Scientist: The target is an Actinomycetes molybdenum cofactor carrier, possibly one domain of it: MRRIHRVVSGGQSGADRAGLDAAVAAGVEYGGWCPAGGWAEDYPCAPGLLADYPGLREAPGSDPSLRTYLNVRDSHATLIIGDQGVRHGNWCSPGTDLTIRTAGALGRPLLRDSGDPAEVERWLSGLGYQLTLNVAGPRESEQPGLYERARVVLGALLGHS

The starting antibody Fv is: VH: EVQLVESGGGLVQPGRSLRLSCAASGFTFSDYLMHWARQVPGKGLEWVSGISPDGDSTEYADSVKGRFAMSRDNAKNSLYLEMNSLRTEDTALYYCAKDLGGGYSTYAFAMDVWGQGTTVTVSS VL: DIQMTQSPSSLSASVGDRVTITCRASQSIFTFLSWYQQKPGKAPKLLINSASTLQSGVPPWFSGSGSGTDFTLTISSLQPEDFATYYCQQHFFNPLTFGQGTKVEIK

The predicted pose of the binder on its target:
Amino acid sequence: MRRIHRVVSGGQSGADRAGLDAAVAAGVEYGGWCPAGGWAEDYPCAPGLLADYPGLREAPGSDPSLRTYLNVRDSHATLIIGDQGVRHGNWCSPGTDLTIRTAGALGRPLLRDSGDPAEVERWLSGLGYQLTLNVAGPRESEQPGLYERARVVLGALLGHS
Amino acid sequence: EVQLVESGGGLVQPGRSLRLSCAASGFTFSDYLMHWARQVPGKGLEWVSGISPDGDSTEYADSVKGRFAMSRDNAKNSLYLEMNSLRTEDTALYYCAKDLGGGYSTYAFAMDVWGQGTTVTVSS
Amino acid sequence: DIQMTQSPSSLSASVGDRVTITCRASQSIFTFLSWYQQKPGKAPKLLINSASTLQSGVPPWFSGSGSGTDFTLTISSLQPEDFATYYCQQHFFNPLTFGQGTKVEIK
Repeated sequence: MRRIHRVVSGGQSGADRAGLDAAVAAGVEYGGWCPAGGWAEDYPCAPGLLADYPGLREAPGSDPSLRTYLNVRDSHATLIIGDQGVRHGNWCSPGTDLTIRTAGALGRPLLRDSGDPAEVERWLSGLGYQLTLNVAGPRESEQPGLYERARVVLGALLGHS
Repeated sequence: EVQLVESGGGLVQPGRSLRLSCAASGFTFSDYLMHWARQVPGKGLEWVSGISPDGDSTEYADSVKGRFAMSRDNAKNSLYLEMNSLRTEDTALYYCAKDLGGGYSTYAFAMDVWGQGTTVTVSS
Repeated sequence: DIQMTQSPSSLSASVGDRVTITCRASQSIFTFLSWYQQKPGKAPKLLINSASTLQSGVPPWFSGSGSGTDFTLTISSLQPEDFATYYCQQHFFNPLTFGQGTKVEIK
């Protein structure tokens, strides 16, 4: 029985994208809500992400808040990669802060990745099997190199499933 | 049982300062975002401020920004509000409140446990 | 800032009545609306989180509904202990904001 059955994300550059690509590489199902039009910073024109990630579903609007809400709601747990400093309410990193606040309001488990795969494994072991994991974090432009860091973490995580 | 007990309210003149305290028990205080809210007679409830679990980040309502300073001492399970340059419109019953969130990893900005409040009266 | 407008400001009702209180946000807050009950001389009590999630210990005759901008608190059969002031609060945007309150009084 596989611990992570499905990976979802908004498809944005950085951690989101690494989640989708790591799932594909590991033979794990991917999905998630993306903005209407499939927008990401490196896919500026429709059909955007959907051209390369047809497993994504367009949210009913282009507001990033909407797809962020839907991805937390439609997952069992959320892993944030890259934005270690966002433990504050809503005062410094609006995208990651919104994810954390949504998980808290909806009662969904959430872990901010410390860079320690053993911590992530311990966390998941307390949640069960057949999980849909939402992967979140800043854009690649906000933290250059984040995609590759997230691919390493997620490759390790999904290879053990 | 989760409990929050405020203290430090009183009567003060405009322009003076006052420090409120909140003693927390029945939960792992250092895991939770905490709030101050107040109830002004005739106006209902108003959020005042919030502080991260580690105490490193604070946020304030515009009406108190620059005058109030929120802090916490996790070793003492205590929350504080330093109120400076007090005005008559700061007269209210002040509550401390625990965030609903799931501990050190999440917060919700809904307040599931409130104290009984401490009254601050600012009058000349 | 997000304005939260409650209707009505007050109402009179008898025990056993169905009571409906509405709350409107000035822009979409998805389901990030919570309801509080406050009795005289007491602290607010969280009744409903995230539009519709009943908190532990809240009687089953309370319910909440709505999403986006329009939200409703329903008391399906008003009990003597339910005469109180009710507040909605949005928790999607900063700063956090409350409605002005709805006082439910005995008829």

Where do they meet?

Colleague: At two target helices, bearing Tyr69 and Arg101, the Leu110 strand and the Trp91 loop. Antibody residues carry H: or L:, numbered sequentially along each chain; unprefixed residues are the target's. All structures and binding effects here are computed, not measured.

Scientist: With glutamate in place of H:Ser52, is binding tightened or loosened?

Colleague: Tightened, the prediction says. In CDR-H2, serine only grazes His88 and Trp91. The longer, negative glutamate packs against Trp91 and forms a salt bridge with Arg112, which probably explains the gain. It joins the parent sequence.

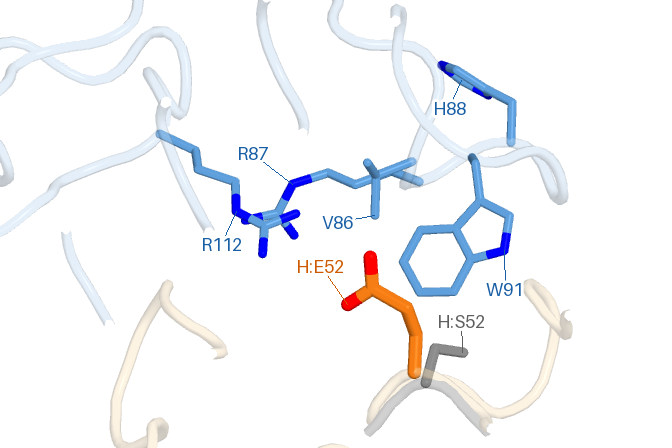
Glutamate in place of H:Ser52 near Trp91 and Arg112, with the old side chain gray, the new orange and target residues blue. Throughout, dashed lines are the polar contacts of just the one model drawn; the text follows the consensus of the predictions, so the two can differ.

Scientist: Can I order isoleucine in place of L:Phe92 without losing binding?

Colleague: No, predicted binding drops sharply. This CDR-L3 ring rests on Leu98, and the variant has no dependable pose. A branched side chain may substitute poorly for a flat ring.

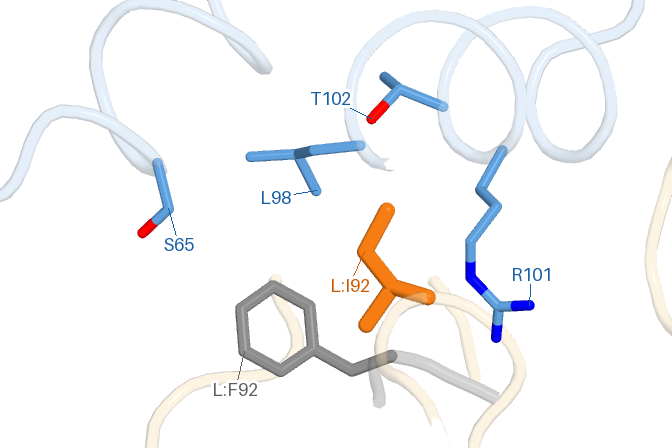
Isoleucine in place of L:Phe92, with Ser65 and Leu98.

Scientist: Could leucine in place of L:Asn94 give a tighter hold?

Colleague: No, a far looser modelled hold. This CDR-L3 asparagine hydrogen-bonds to Arg101, which leucine's side chain cannot do. That may be why no convincing complex emerges.

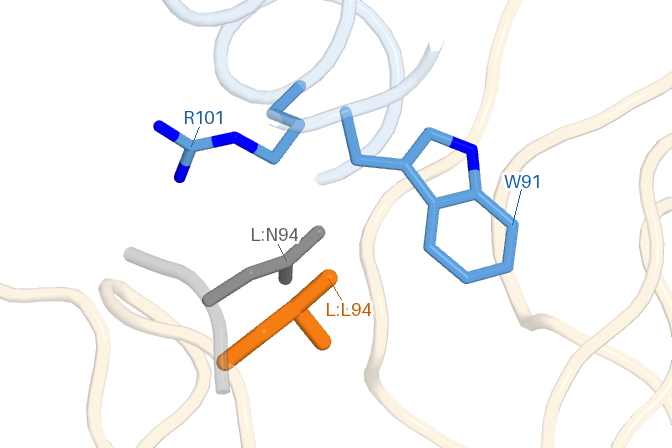
Leucine in place of L:Asn94, with Trp91 and Arg101.

Scientist: Does the variant with asparagine in place of H:Tyr107 hold on more tightly?

Colleague: Seemingly not; its predicted grip loosens greatly. This CDR-H3 tyrosine packs against Trp91, Asp97, Ile100 and Arg101 and hydrogen-bonds to Asp97. Asparagine is presumably too small for that role, and the pose becomes uncertain.

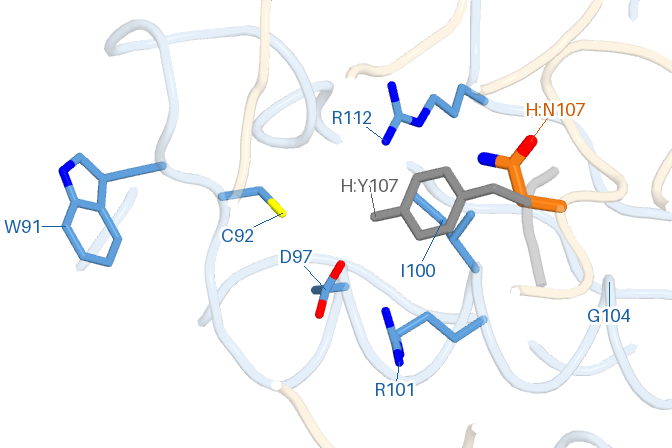
Asparagine in place of H:Tyr107, with Trp91, Asp97, Ile100 and Arg101.

Scientist: With phenylalanine in place of H:Ser57, does binding go down?

Colleague: Yes, steeply, by prediction. Serine in CDR-H2 skims the Trp91 loop, whereas phenylalanine packs against Gly89, Asn90 and Trp91. The added contact doesn't explain the loss, though bulk may be unwelcome here.

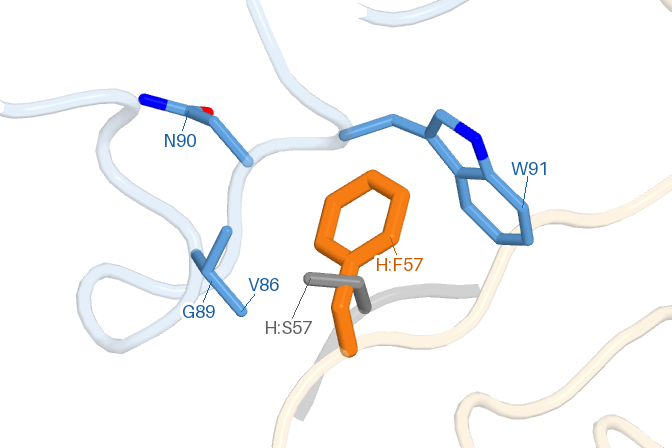
Phenylalanine in place of H:Ser57, with Gly89, Asn90 and Trp91.

Scientist: If we put isoleucine in place of H:Tyr104 and phenylalanine in place of H:Tyr107, do we lose affinity?

Colleague: Yes, computed affinity falls heavily, with no reliable pose. H:Tyr104, also in CDR-H3, only brushes Arg87, while phenylalanine lacks the hydroxyl H:Tyr107 offers Asp97. I suspect that hydroxyl, but neither mutation is isolated.

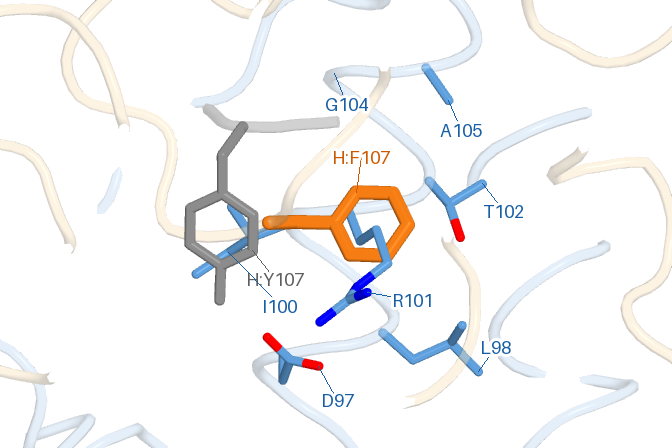
Phenylalanine in place of H:Tyr107, laid onto the parent's pose, with Asp97, Ile100 and Arg101.

Scientist: Does tryptophan in place of L:Ser50 tighten or loosen binding?

Colleague: It loosens it greatly, by the look of the prediction. This CDR-L2 serine lightly touches Ala105. The variant finds no credible placement, perhaps because tryptophan crowds the helix end.

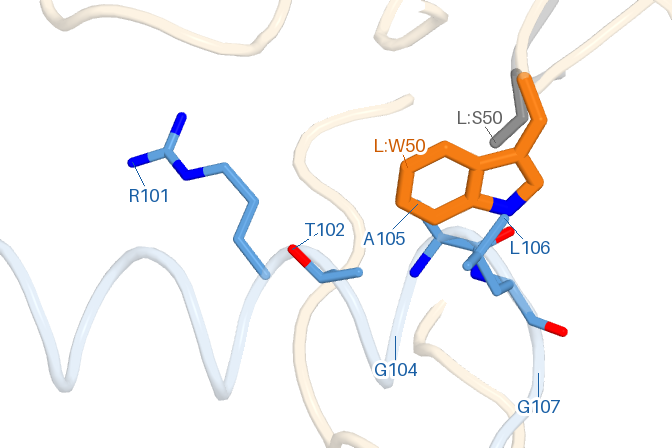
Tryptophan in place of L:Ser50, laid onto the parent's pose, with Gly104, Ala105 and Leu106.

Scientist: Can I order leucine in place of L:Phe30 without losing binding?

Colleague: Yes, binding is expected to improve. In CDR-L1, phenylalanine lies against Ser65, Leu66 and Tyr69; leucine keeps the last two. The smaller hydrophobe may fit more comfortably, though contacts alone don't show why. The parent sequence now carries it alongside H:Glu52.

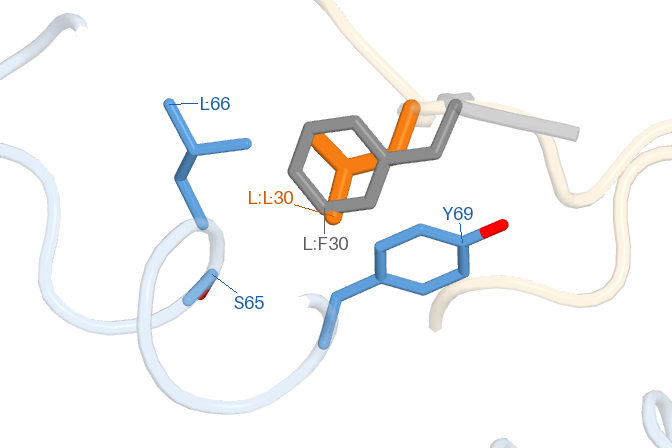
Leucine in place of L:Phe30, with Ser65, Leu66 and Tyr69.

Scientist: Could glycine in place of H:Tyr107 give a tighter hold?

Colleague: No, a much looser one is predicted. The ring's packing and Asp97 bond vanish, leaving faint contact with Ile100, Arg101 and Gly104. H:Ser105 also loses Leu110, and H:Thr106 loses Ala103, suggesting that tyrosine steadies the surrounding loop.

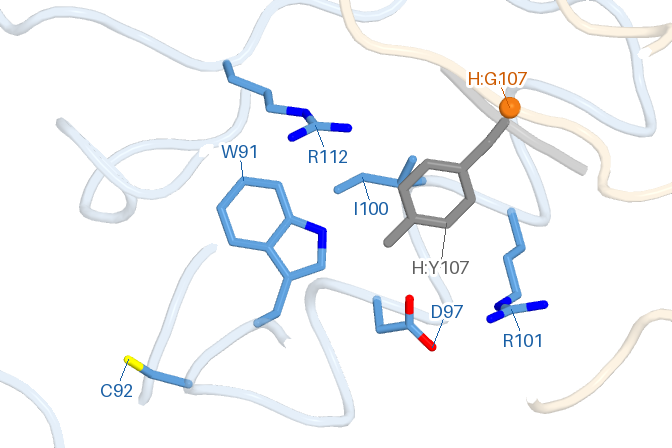
Glycine in place of H:Tyr107, with Asp97, Ile100 and Arg101.

Scientist: Does the variant with alanine in place of H:Ser105 and tyrosine in place of L:Phe92 hold on more tightly?

Colleague: Seemingly not; its modelled grip stays similar. Alanine in CDR-H3 loses the hydrogen bond to Leu110's backbone but keeps the packing there and the backbone bond to Arg112. Tyrosine retains a ring on Leu98 and hydrogen-bonds to Ser65. The effects could be small or could cancel. Neither mutation is kept.

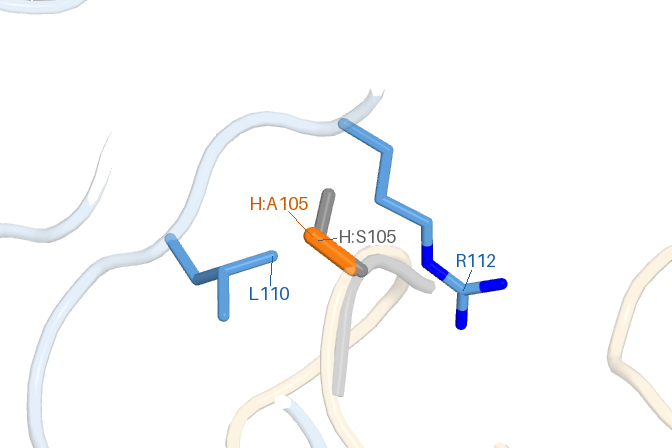
Alanine in place of H:Ser105, with Leu110 and Arg112.

Scientist: With glycine in place of H:Ser105, does binding go down?

Colleague: No, predicted binding stays about level. Both Leu110 contacts go, but the backbone bond to Arg112 remains, so the side chain seems dispensable. The parent sequence stays unchanged.

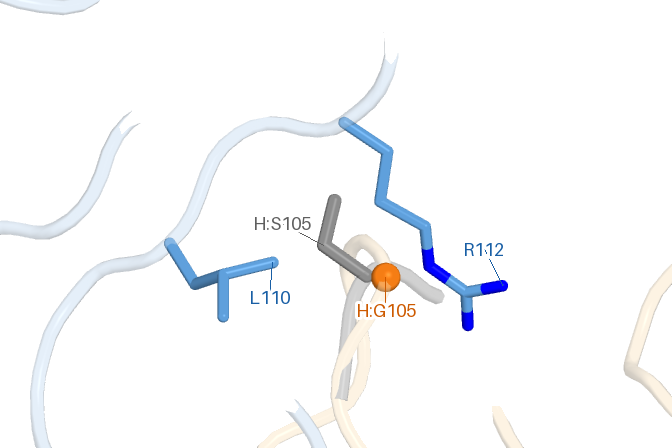
Glycine in place of H:Ser105, with Leu110 and Arg112.

Scientist: If we put phenylalanine in place of H:Glu52, do we lose affinity?

Colleague: Yes, computed affinity falls sharply. The ring packs against Trp91 and Ile100 but gives up the Arg112 salt bridge. Charge apparently matters more here than added packing.

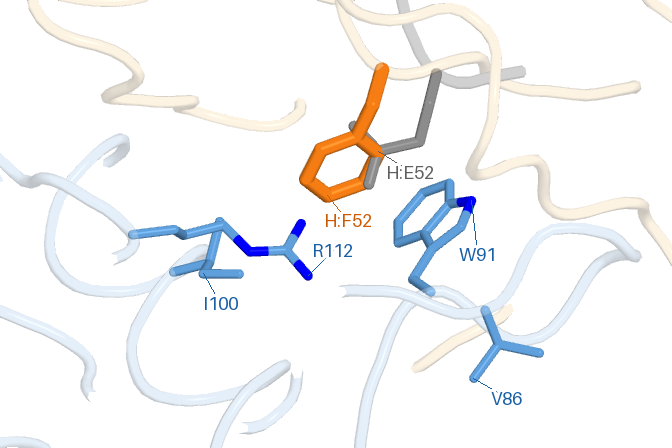
Phenylalanine in place of H:Glu52, with Trp91, Ile100 and Arg112.

Scientist: With asparagine in place of H:Tyr107 and isoleucine in place of L:Asn94, is binding tightened or loosened?

Colleague: Greatly loosened in the model, with no trustworthy pose. Both side chains being replaced contact Arg101. Asparagine at H:107 is already very costly alone, so this says little about isoleucine.

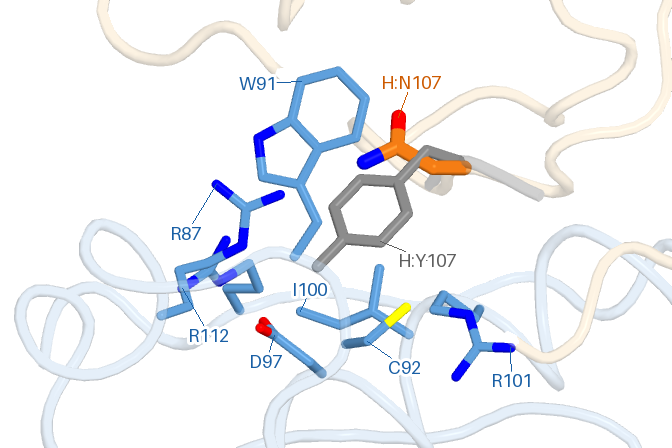
Asparagine in place of H:Tyr107, with Trp91, Asp97 and Arg101.

Scientist: Can I order leucine in place of H:Asp56 without losing binding?

Colleague: Yes, predicted binding holds roughly steady. This CDR-H2 aspartate just grazes Arg87 and Gly89, and leucine only Gly89, so the position seems peripheral. The parent sequence keeps aspartate.

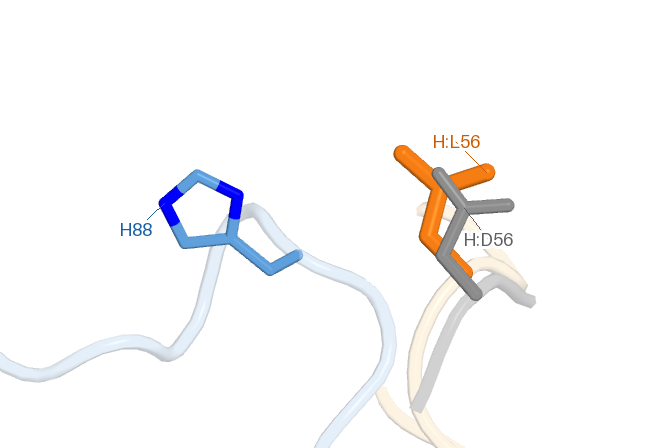
Leucine in place of H:Asp56, with His88.

Scientist: Could glycine in place of H:Tyr104 and lysine in place of L:Phe93 give a tighter hold?

Colleague: Yes, a tighter modelled hold. H:Tyr104 now only skims Arg112, and glycine makes no lasting contact. In CDR-L3, lysine brushes Arg101 as phenylalanine does. Elsewhere, H:Ser57 gains a hydrogen bond to Arg87, so the benefit may be indirect. Neither mutation can be credited alone, and both enter the parent sequence.

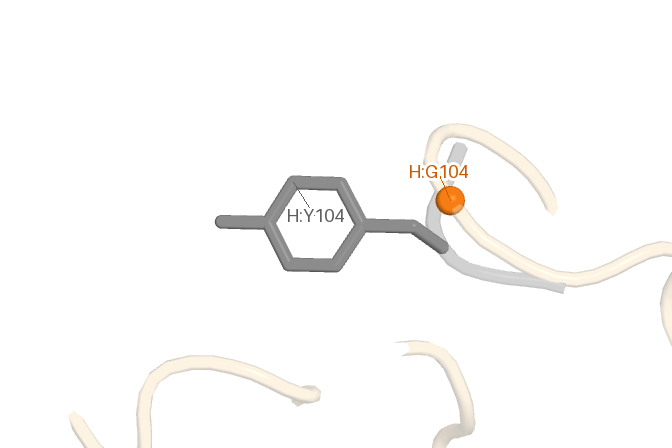
Glycine in place of H:Tyr104, with no target residue near enough to draw.

Scientist: Does the variant with glutamate in place of H:Gly50 and arginine in place of H:Tyr107 hold on more tightly?

Colleague: Seemingly not; its predicted grip is far looser. H:Gly50 in CDR-H2 grazes Trp91, while glutamate finds no steady partner. Arginine forms a salt bridge with Asp97 and packs against Ile100, but loses tyrosine's contacts with Trp91 and Arg101. H:Leu33 and H:Glu52 also leave Trp91, and the Arg112 bridge breaks. Either mutation could be responsible.

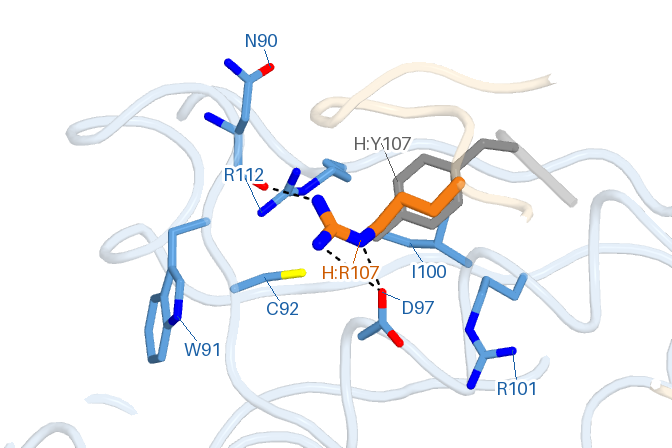
Arginine in place of H:Tyr107, with Trp91, Asp97, Ile100 and Arg101.

Scientist: Which design comes out best?

Colleague: The one combining H:Glu52, H:Gly104, L:Leu30 and L:Lys93, which has a confidently modelled interface and is predicted to bind far better than the start: VH: EVQLVESGGGLVQPGRSLRLSCAASGFTFSDYLMHWARQVPGKGLEWVSGIEPDGDSTEYADSVKGRFAMSRDNAKNSLYLEMNSLRTEDTALYYCAKDLGGGGSTYAFAMDVWGQGTTVTVSS VL: DIQMTQSPSSLSASVGDRVTITCRASQSILTFLSWYQQKPGKAPKLLINSASTLQSGVPPWFSGSGSGTDFTLTISSLQPEDFATYYCQQHFKNPLTFGQGTKVEIK

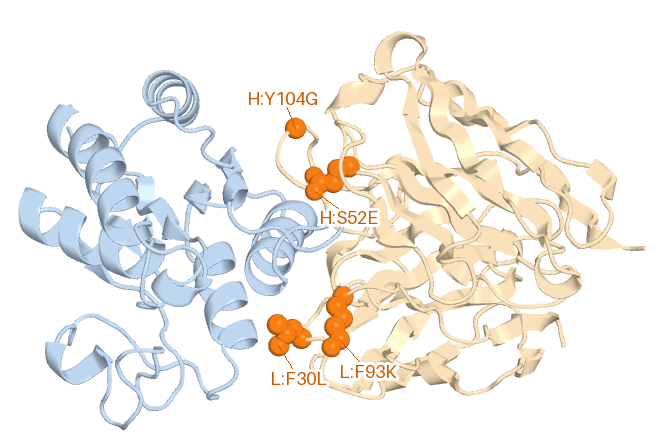
The final complex, target pale blue and binder pale orange, with side chains that differ from the start as orange spheres.

Scientist: So what does this target want?

Colleague: The predictions favor tyrosine at H:107, spanning Trp91, Asp97, Ile100 and Arg101, and glutamate at H:52, bridging Arg87 and Arg112. They favor an aromatic ring at L:92 against Leu98, asparagine at L:94 for Arg101, and leucine at L:30 against Leu66 and Tyr69. H:Phe109 and L:Phe32 also pack around Arg101, though neither is varied.

H:56 and H:105 look tolerant, and H:Gly104 with L:Lys93 is favored as a pair. The predictions argue against large rings at H:57 or L:50, against replacing H:Tyr107, and against trading the polar contacts of H:Glu52 or L:Asn94 for hydrophobic bulk.